Minibinder variants against a dipeptide ABC transporter protein

The target is the ABC protein of a bacterial dipeptide ATP-binding cassette transporter.

Target sequence: MNKQGIPVLAAEQATQRYPLPRTNPFRRAEVLTAVEATDFCVHAGESVGIVGESGSGKTTLCRMLVGQEKPAGGRILHRGRDVWARGFDTLSYRRSVQMVFQNPKSSFDPRMTVGEALREPMRSLKIEGDAESRILTVLDQVGLDSRVVERFPHEFSGGQLQRLAIARALIPGPEVLVADEPVSALDVSIQAQVLNLLKDLVRDLGLALVMIAHDLSVVGCTTERVYVMSNARVVEKGEPSRLFFSPSAPETKELVGAVLNVGDGLAGKGLD

Starting binder: MTKKEFFDALQKAVKESGLGIDADGFLKEYGIDREDITLEELFMYSFYLFKFAFRNGSDDKIVEEFLFLFTEAKKLLRQ

Here is the predicted structure of the unmutated complex.
Amino acid sequence: MNKQGIPVLAAEQATQRYPLPRTNPFRRAEVLTAVEATDFCVHAGESVGIVGESGSGKTTLCRMLVGQEKPAGGRILHRGRDVWARGFDTLSYRRSVQMVFQNPKSSFDPRMTVGEALREPMRSLKIEGDAESRILTVLDQVGLDSRVVERFPHEFSGGQLQRLAIARALIPGPEVLVADEPVSALDVSIQAQVLNLLKDLVRDLGLALVMIAHDLSVVGCTTERVYVMSNARVVEKGEPSRLFFSPSAPETKELVGAVLNVGDGLAGKGLD
Amino acid sequence: MTKKEFFDALQKAVKESGLGIDADGFLKEYGIDREDITLEELFMYSFYLFKFAFRNGSDDKIVEEFLFLFTEAKKLLRQ
Repeated sequence: MNKQGIPVLAAEQATQRYPLPRTNPFRRAEVLTAVEATDFCVHAGESVGIVGESGSGKTTLCRMLVGQEKPAGGRILHRGRDVWARGFDTLSYRRSVQMVFQNPKSSFDPRMTVGEALREPMRSLKIEGDAESRILTVLDQVGLDSRVVERFPHEFSGGQLQRLAIARALIPGPEVLVADEPVSALDVSIQAQVLNLLKDLVRDLGLALVMIAHDLSVVGCTTERVYVMSNARVVEKGEPSRLFFSPSAPETKELVGAVLNVGDGLAGKGLD
Repeated sequence: MTKKEFFDALQKAVKESGLGIDADGFLKEYGIDREDITLEELFMYSFYLFKFAFRNGSDDKIVEEFLFLFTEAKKLLRQ
């Protein structure tokens, strides 16, 4: 169903490399391949997970997908168009793809009111219109009262700050929301609230959601498709239940084993 | 906590949720014997229940309950 038509955001054989510090001043620097020949896609209204351990390449893939880094090879596509092609509308793309980070406290300047923080995307992304009206709209979308705009970040719970971080990402009217570990640092009650908020935004606004996580547990319950990354590559992809209970790749089995603390115990049991 | 106590907690959450979860049908479909359920099967059941609750538009309290139970199932497996 959701695999018809052009993805809103995709990577096509995307590759990224970084030079390593030299160990011998008389040799060229060695290179780290952070992502190698990776394909990825997400469609409007779809929730997709990218799962992998630290160093797997998921953060670098994310940076390329959101336009923070140009790929060293391959392409990043926004609605089928190469985002680095000559004449591409870069500002429209930057508005279309927005991020939410793991620690909302670190994403807000403590010396600014949250209202000032919510206005910032209007300026940086050259968004026209009434900032107050836009702020009221996004606050309603995340279930917060308009009176919050006069308060500073320290006056909010972690859950409220996460809702505010999501609201800020909604200011540009994005097509894609990329959430980097959006719930991993939260208690269960707040996790449930944030997960439901993200689900409601996907449903009500038609957003594509990309969730990045270190393990498959919560992402496996809350997304439709998952890409498992290891050692700069996508090693397996598919429906979360299959990946979790019937993994094929050794790297996926290892990742699941770290969560379950079991080897092959549930292999062959279907959950769909 | 014992496997039986955990299973009973899952069954209580299903009943109290008001969701139309056919728990016996799930157990039969996947060949799970409730008299001899393994920790891995409890985890699989808790995963399925959380996924179902989340996808069927449950309110925050219901999603929290099943997420909590799913998290506890993970801890039991690590023992």

All structures and binding effects described here come from computation, and none has been measured in a laboratory.

Round 1. Phe54Trp/Asp60Gln ranks far worse than the starting binder, which stays the parent sequence. Binder Phe54 rests on target Leu195, Lys199 and Thr222, while binder Asp60 hydrogen-bonds to target Asn196. Larger side chains may fit badly here, but the variant has no reliable placement on the target to check this against.

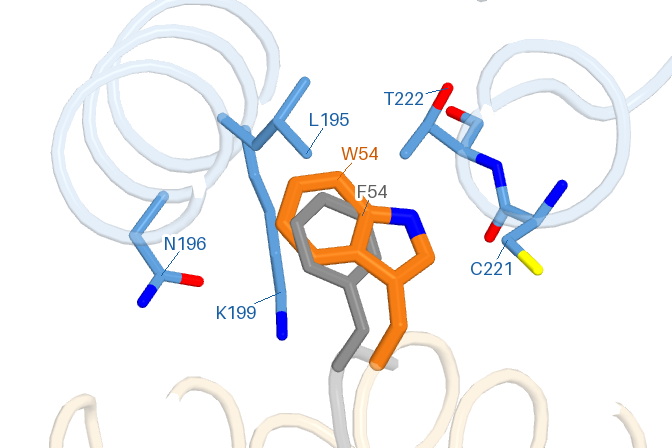
Phe54Trp, with the old side chain gray, the new one orange, and target residues including Leu195, Lys199 and Thr222 blue. Here and below, any dashes link polar atoms that lie close in one sampled model; the text follows the consensus of the predictions, so the two can differ.

Round 2. With Tyr48Trp/Lys51Glu, predicted binding is weaker. Neither side chain at binder position 48 makes a steady target contact. Binder Lys51 lies against target Cys221 and hydrogen-bonds to target Ser241, whereas the shorter, acidic glutamate only grazes them, making it the likelier cause.

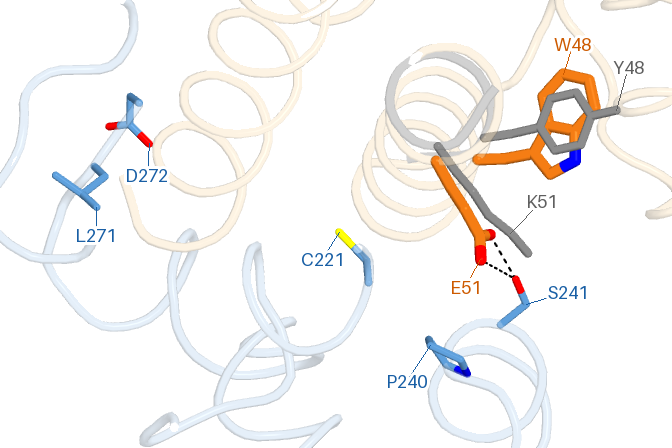
Tyr48Trp/Lys51Glu, with target Cys221, Pro240 and Ser241.

Round 3. Computed binding goes down sharply with Phe47Thr/Arg55Tyr. Binder Phe47 sits among target Gly220, Cys221, Ser241, Phe244 and Phe245, and binder Arg55 hydrogen-bonds to the backbone of target Thr223. Threonine probably cannot fill the ring's space, though with no dependable model of the complex, either substitution could be responsible.

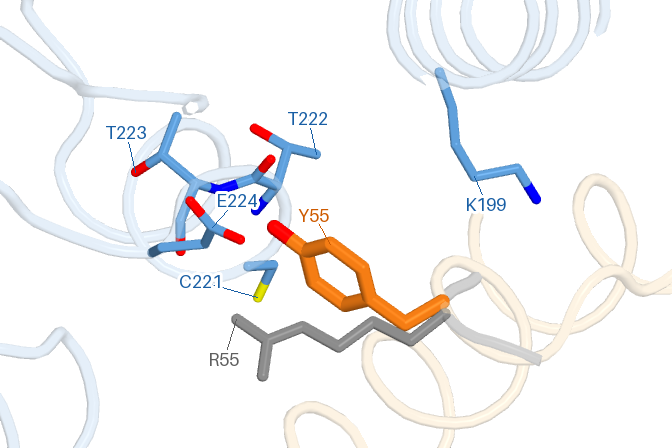
Arg55Tyr, with target Thr222, Thr223 and Glu224.

Round 4. Val63Asn/Leu67Lys is predicted to diminish binding greatly. On binder helix 4, Val63 and Leu67 both cover target Ala192, and the leucine also reaches target Val188 and Gln191. The variant cannot be placed with confidence, plausibly because an amide and a charge are costly to bury on this largely nonpolar patch.

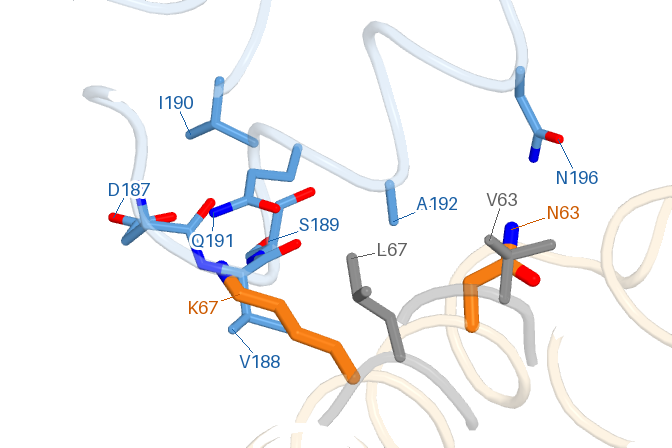
Val63Asn/Leu67Lys laid onto the parent's pose, with target Val188, Gln191 and Ala192.

Round 5. Gly57Trp/Glu64Leu ranks far worse. Gly57, in the binder loop between helices 3 and 4, just brushes target Lys199, while binder Glu64 lies on target Val188 and Ser189. Tryptophan might distort the loop, or leucine might suit the serine poorly, but the variant's position is too uncertain to say.

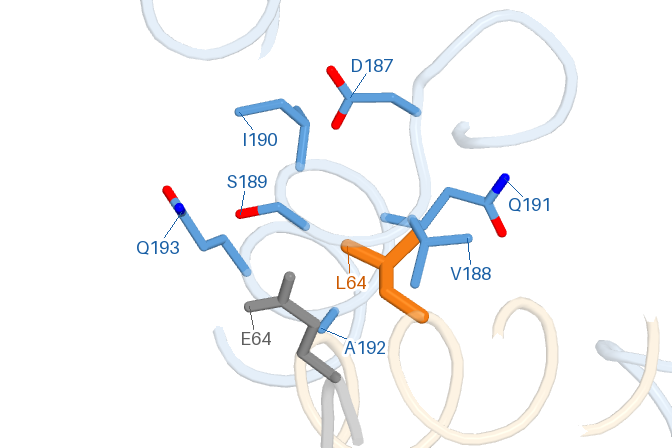
Glu64Leu laid onto the parent's pose, with target Val188 and Ser189.

Round 6. For Phe50Gln/Glu64Phe, predicted binding is much weaker. Binder Phe64 keeps the glutamate's packing partners, but Gln50 loses target Thr222 while retaining Cys221. Binder Phe47 and Phe70 also come away from that cysteine, and binder Arg55 loses its hydrogen bond. This suggests that the ring of Phe50 helps organize an aromatic cluster around the cysteine.

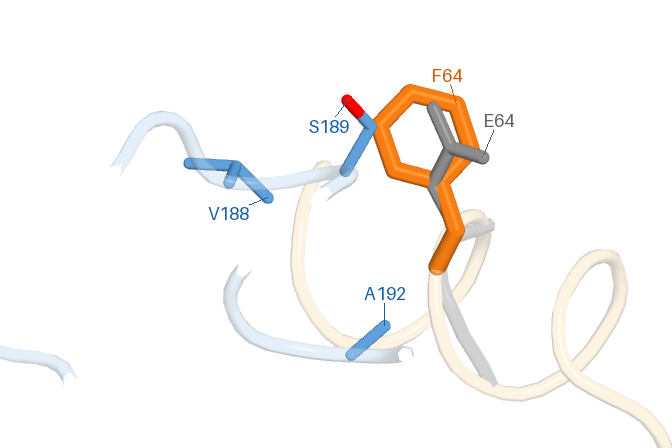
Glu64Phe, with target Val188, Ser189 and Ala192.

Round 7. Tyr30Asn/Glu40Arg is predicted to boost binding, and both substitutions enter the parent sequence. Where binder Glu40 simply leans on target Leu266, arginine forms a salt bridge with target Asp272 and a hydrogen bond to the backbone of target Phe245. Binder Asn30 makes no steady contact, so the long, positive side chain is the more plausible contributor. Elsewhere, binder Phe43 gains contact with target Val259, and binder Glu64 a hydrogen bond to target Ser189.

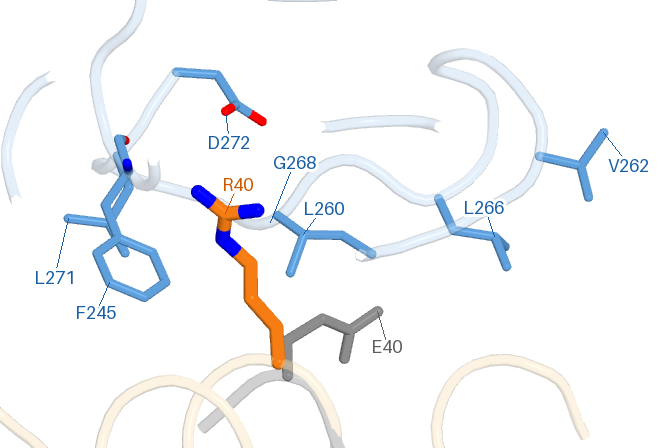
Glu40Arg, with target Phe245, Leu266 and Asp272.

Round 8. Lys74Ser/Arg78Val ranks worse than the new parent sequence. Binder Lys74 hydrogen-bonds to target Ser217 and lies along target Val259, while binder Arg78 bonds to the backbone of target Ala258. Neither replacement holds a steady contact, presumably because both are too short to span the gap.

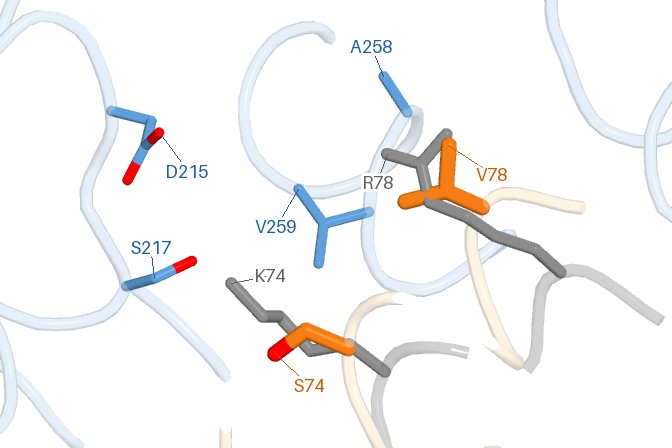
Lys74Ser/Arg78Val, with target Ser217, Ala258 and Val259.

Round 9. With Arg40Asn/Asp60Lys, computed binding goes down steeply, and no trustworthy complex emerges. Asparagine cannot reproduce the arginine's salt bridge to target Asp272, and lysine puts a long, positive side chain where a short acid meets target Gln193 and Asn196. Either change could be costly.

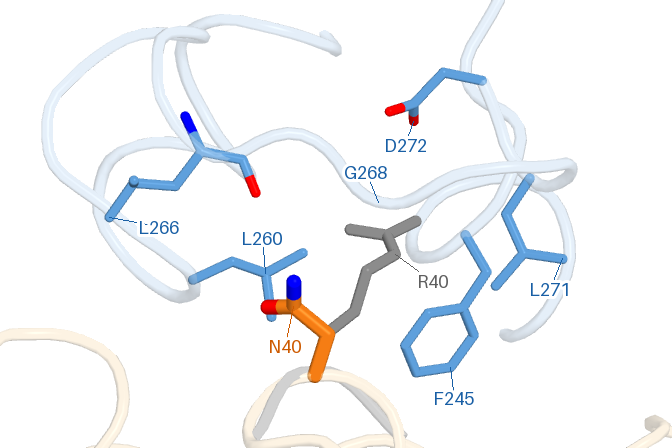
Arg40Asn laid onto the parent's pose, with target Phe245 and Asp272.

Round 10. Arg55Leu/Phe70Ser makes predicted binding far weaker, leaving the binder without a well-defined position. Leucine has no side-chain donor for the backbone of target Thr223, and serine offers little of the surface that binder Phe70 presents to target Ser217 and Cys221. The two effects cannot be separated here.

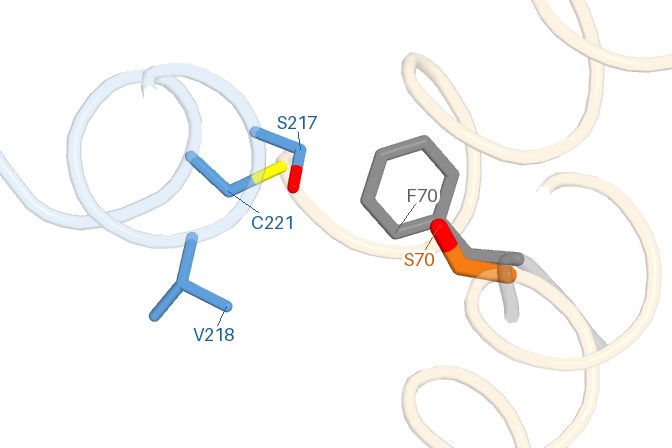
Phe70Ser, with target Ser217, Val218 and Cys221.

Round 11. Phe70Leu/Arg78Glu ranks about the same and is not carried forward. Leucine only skims target Ser217 and Cys221, glutamate gives up the bond to target Ala258, and binder Lys74 loses its bond to target Ser217. These contacts appear dispensable, although new packing between binder Leu77 and target Val259 may compensate.

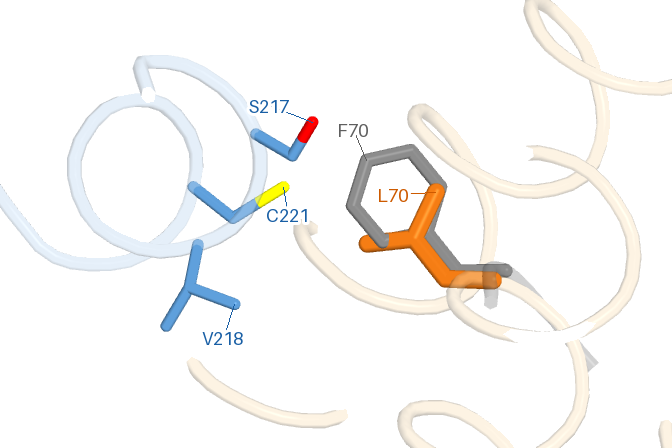
Phe70Leu, with target Ser217, Val218 and Cys221.

Round 12. Computed binding goes up with Phe6Val/Gly57Thr, which becomes the parent sequence. Binder position 6, in helix 1, has no steady target contact before or after, and Thr57 keeps the backbone hydrogen bond that glycine by now makes to target Lys199. The visible gain is a hydrogen bond from binder Ser58 to target Asp200. Threonine may steady the loop, but an indirect effect of the valine is also possible.

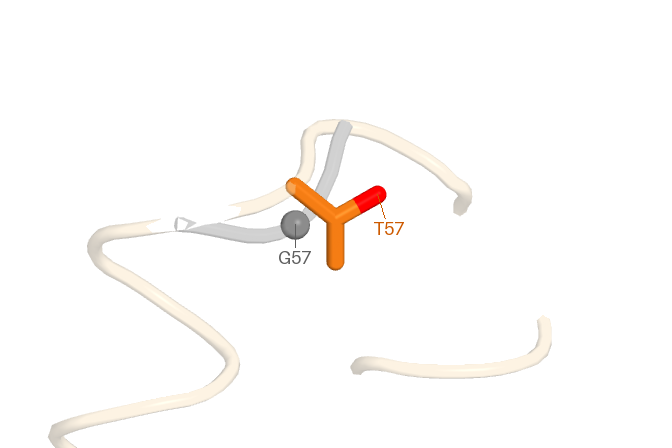
Gly57Thr, with no target residue close enough to be drawn.

Round 13. Phe70Leu/Thr71Asn leaves predicted binding essentially unchanged, so the parent sequence stands. Leucine again loosens contact with target Ser217 and Cys221, and asparagine scarcely reaches target Val188. Binder Phe47 picks up target Ser217, while binder Leu67 loses target Ala192. Taken with round 11, this suggests that position 70 does not need an aromatic ring.

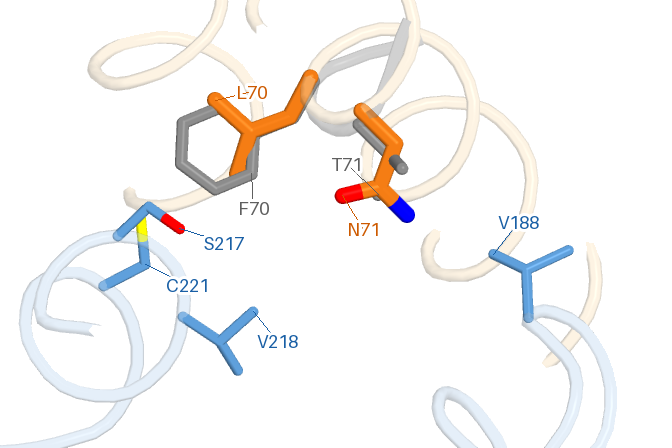
Phe70Leu/Thr71Asn, with target Val188, Ser217 and Cys221.

Round 14. Glu64Leu/Leu67Thr ranks far worse. Binder Leu64 still covers target Val188 and Ser189 and adds Ala192, but cannot hydrogen-bond to the serine. The smaller binder Thr67 hardly reaches that patch, and binder Phe50 and Val63 lose target Thr222 and Ala192, respectively. Thinner packing and the missing bond probably both contribute.

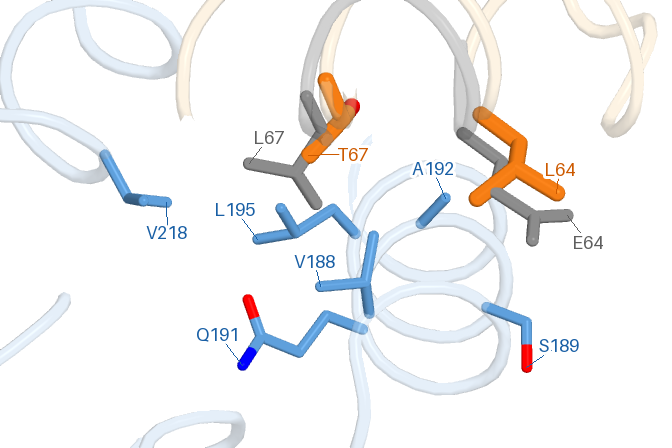
Glu64Leu/Leu67Thr, with target Val188, Ser189 and Ala192.

Round 15. Phe54Leu/Asp60Lys is predicted to diminish binding severely, with no convincing bound arrangement. Leucine offers target Leu195, Lys199 and Thr222 less surface than the ring does, and lysine cannot accept a side-chain hydrogen bond from target Asn196. Rounds 1 and 9 also replace binder Asp60, which casts suspicion on its loss without isolating it.

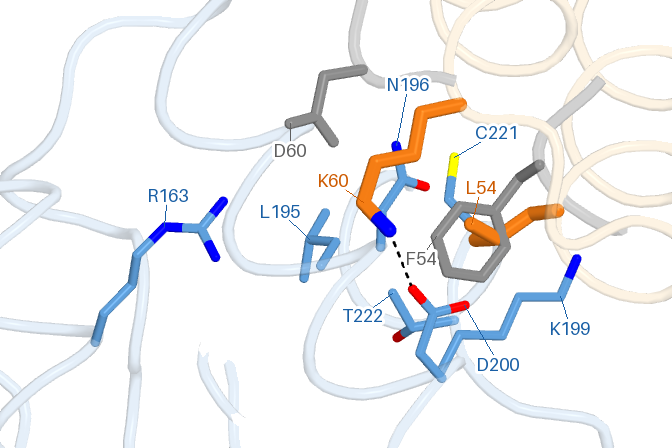
Phe54Leu/Asp60Lys, with target Leu195, Asn196 and Lys199.

Round 16. With Phe43Met/Lys51Trp, computed binding holds about level, and neither substitution is kept. Methionine, flexible and nonpolar, meets target Phe244, Phe245 and Leu260 as the phenylalanine does. Tryptophan loses the bond to target Ser241 but stays against target Cys221, whose backbone gains a bond from binder Arg55. Set beside round 2, this suggests that packing matters more than the hydrogen bond at binder position 51.

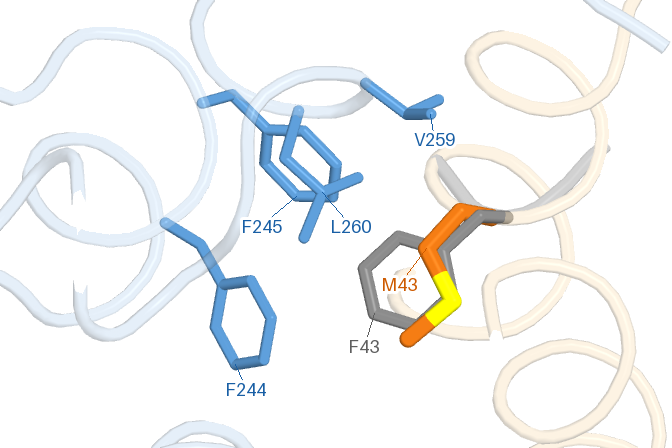
Phe43Met, with target Phe244, Phe245 and Leu260.

Round 17. Ser58Tyr/Leu77Lys ranks worse. Tyrosine trades the serine's hydrogen bonds to target Asn196 and Asp200 for one to target Arg203, plus some packing. Lysine keeps target Leu260 and adds packing and a backbone bond with target Val262. The contacts alone do not explain the decline, though a charge between nonpolar side chains may be unfavorable.

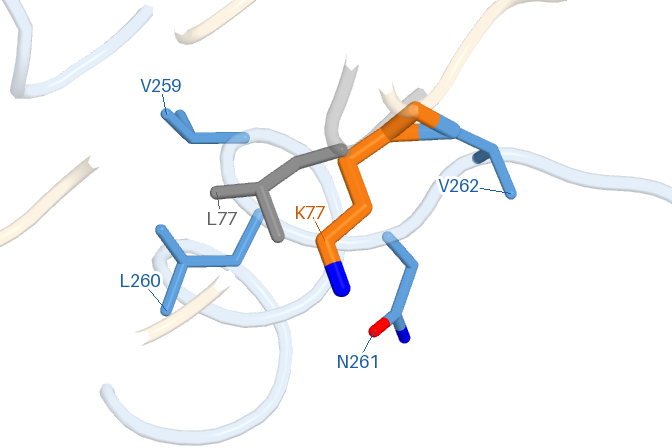
Leu77Lys, with target Leu260 and Val262.

The best design is the parent sequence from round 12, which carries Phe6Val/Tyr30Asn/Glu40Arg/Gly57Thr. It ranks far better than the start, and its interface is predicted with confidence.

Final binder: MTKKEVFDALQKAVKESGLGIDADGFLKENGIDREDITLRELFMYSFYLFKFAFRNTSDDKIVEEFLFLFTEAKKLLRQ

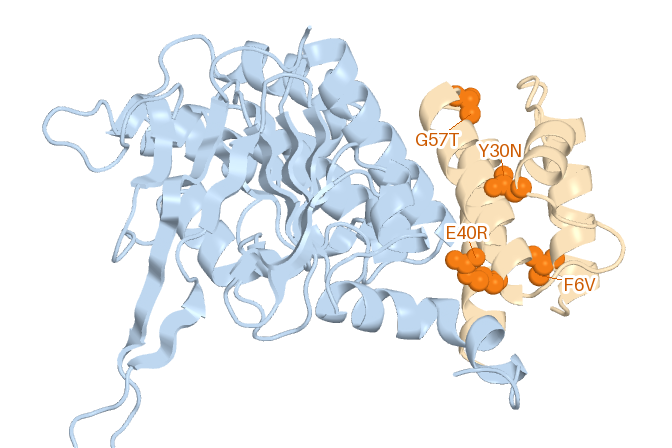
The final complex, with the target pale blue, the binder pale orange, and side chains that differ from the start as orange spheres.

The predictions favor a binder with a broad nonpolar face on helices 3 and 4. Binder Phe43 and Phe47 cover target Phe244 and Phe245, binder Phe50 and Phe54 continue across target Cys221, Thr222 and Leu195, and binder Val63 and Leu67 cover the patch around target Ala192. Methionine appears acceptable at position 43, tryptophan at 51 and leucine at 70.

Around this face, the models favor polar partners: binder Ser58 for target Asp200, binder Asp60 for target Asn196, binder Glu64 for target Ser189, and binder Lys74 for target Ser217 and a salt bridge with target Asp215. Binder Arg40 and Thr57 each accompany an improvement, although the arginine is not among the final model's steady contacts.

The predictions argue against small or polar side chains at binder positions 47, 50 and 67, resizing Phe54, replacing Asp60, making position 64 nonpolar, and shortening both Lys74 and Arg78. Both variants that replace Arg55 also rank far worse. Because every substitution comes with a partner, each of these single-position preferences remains an inference.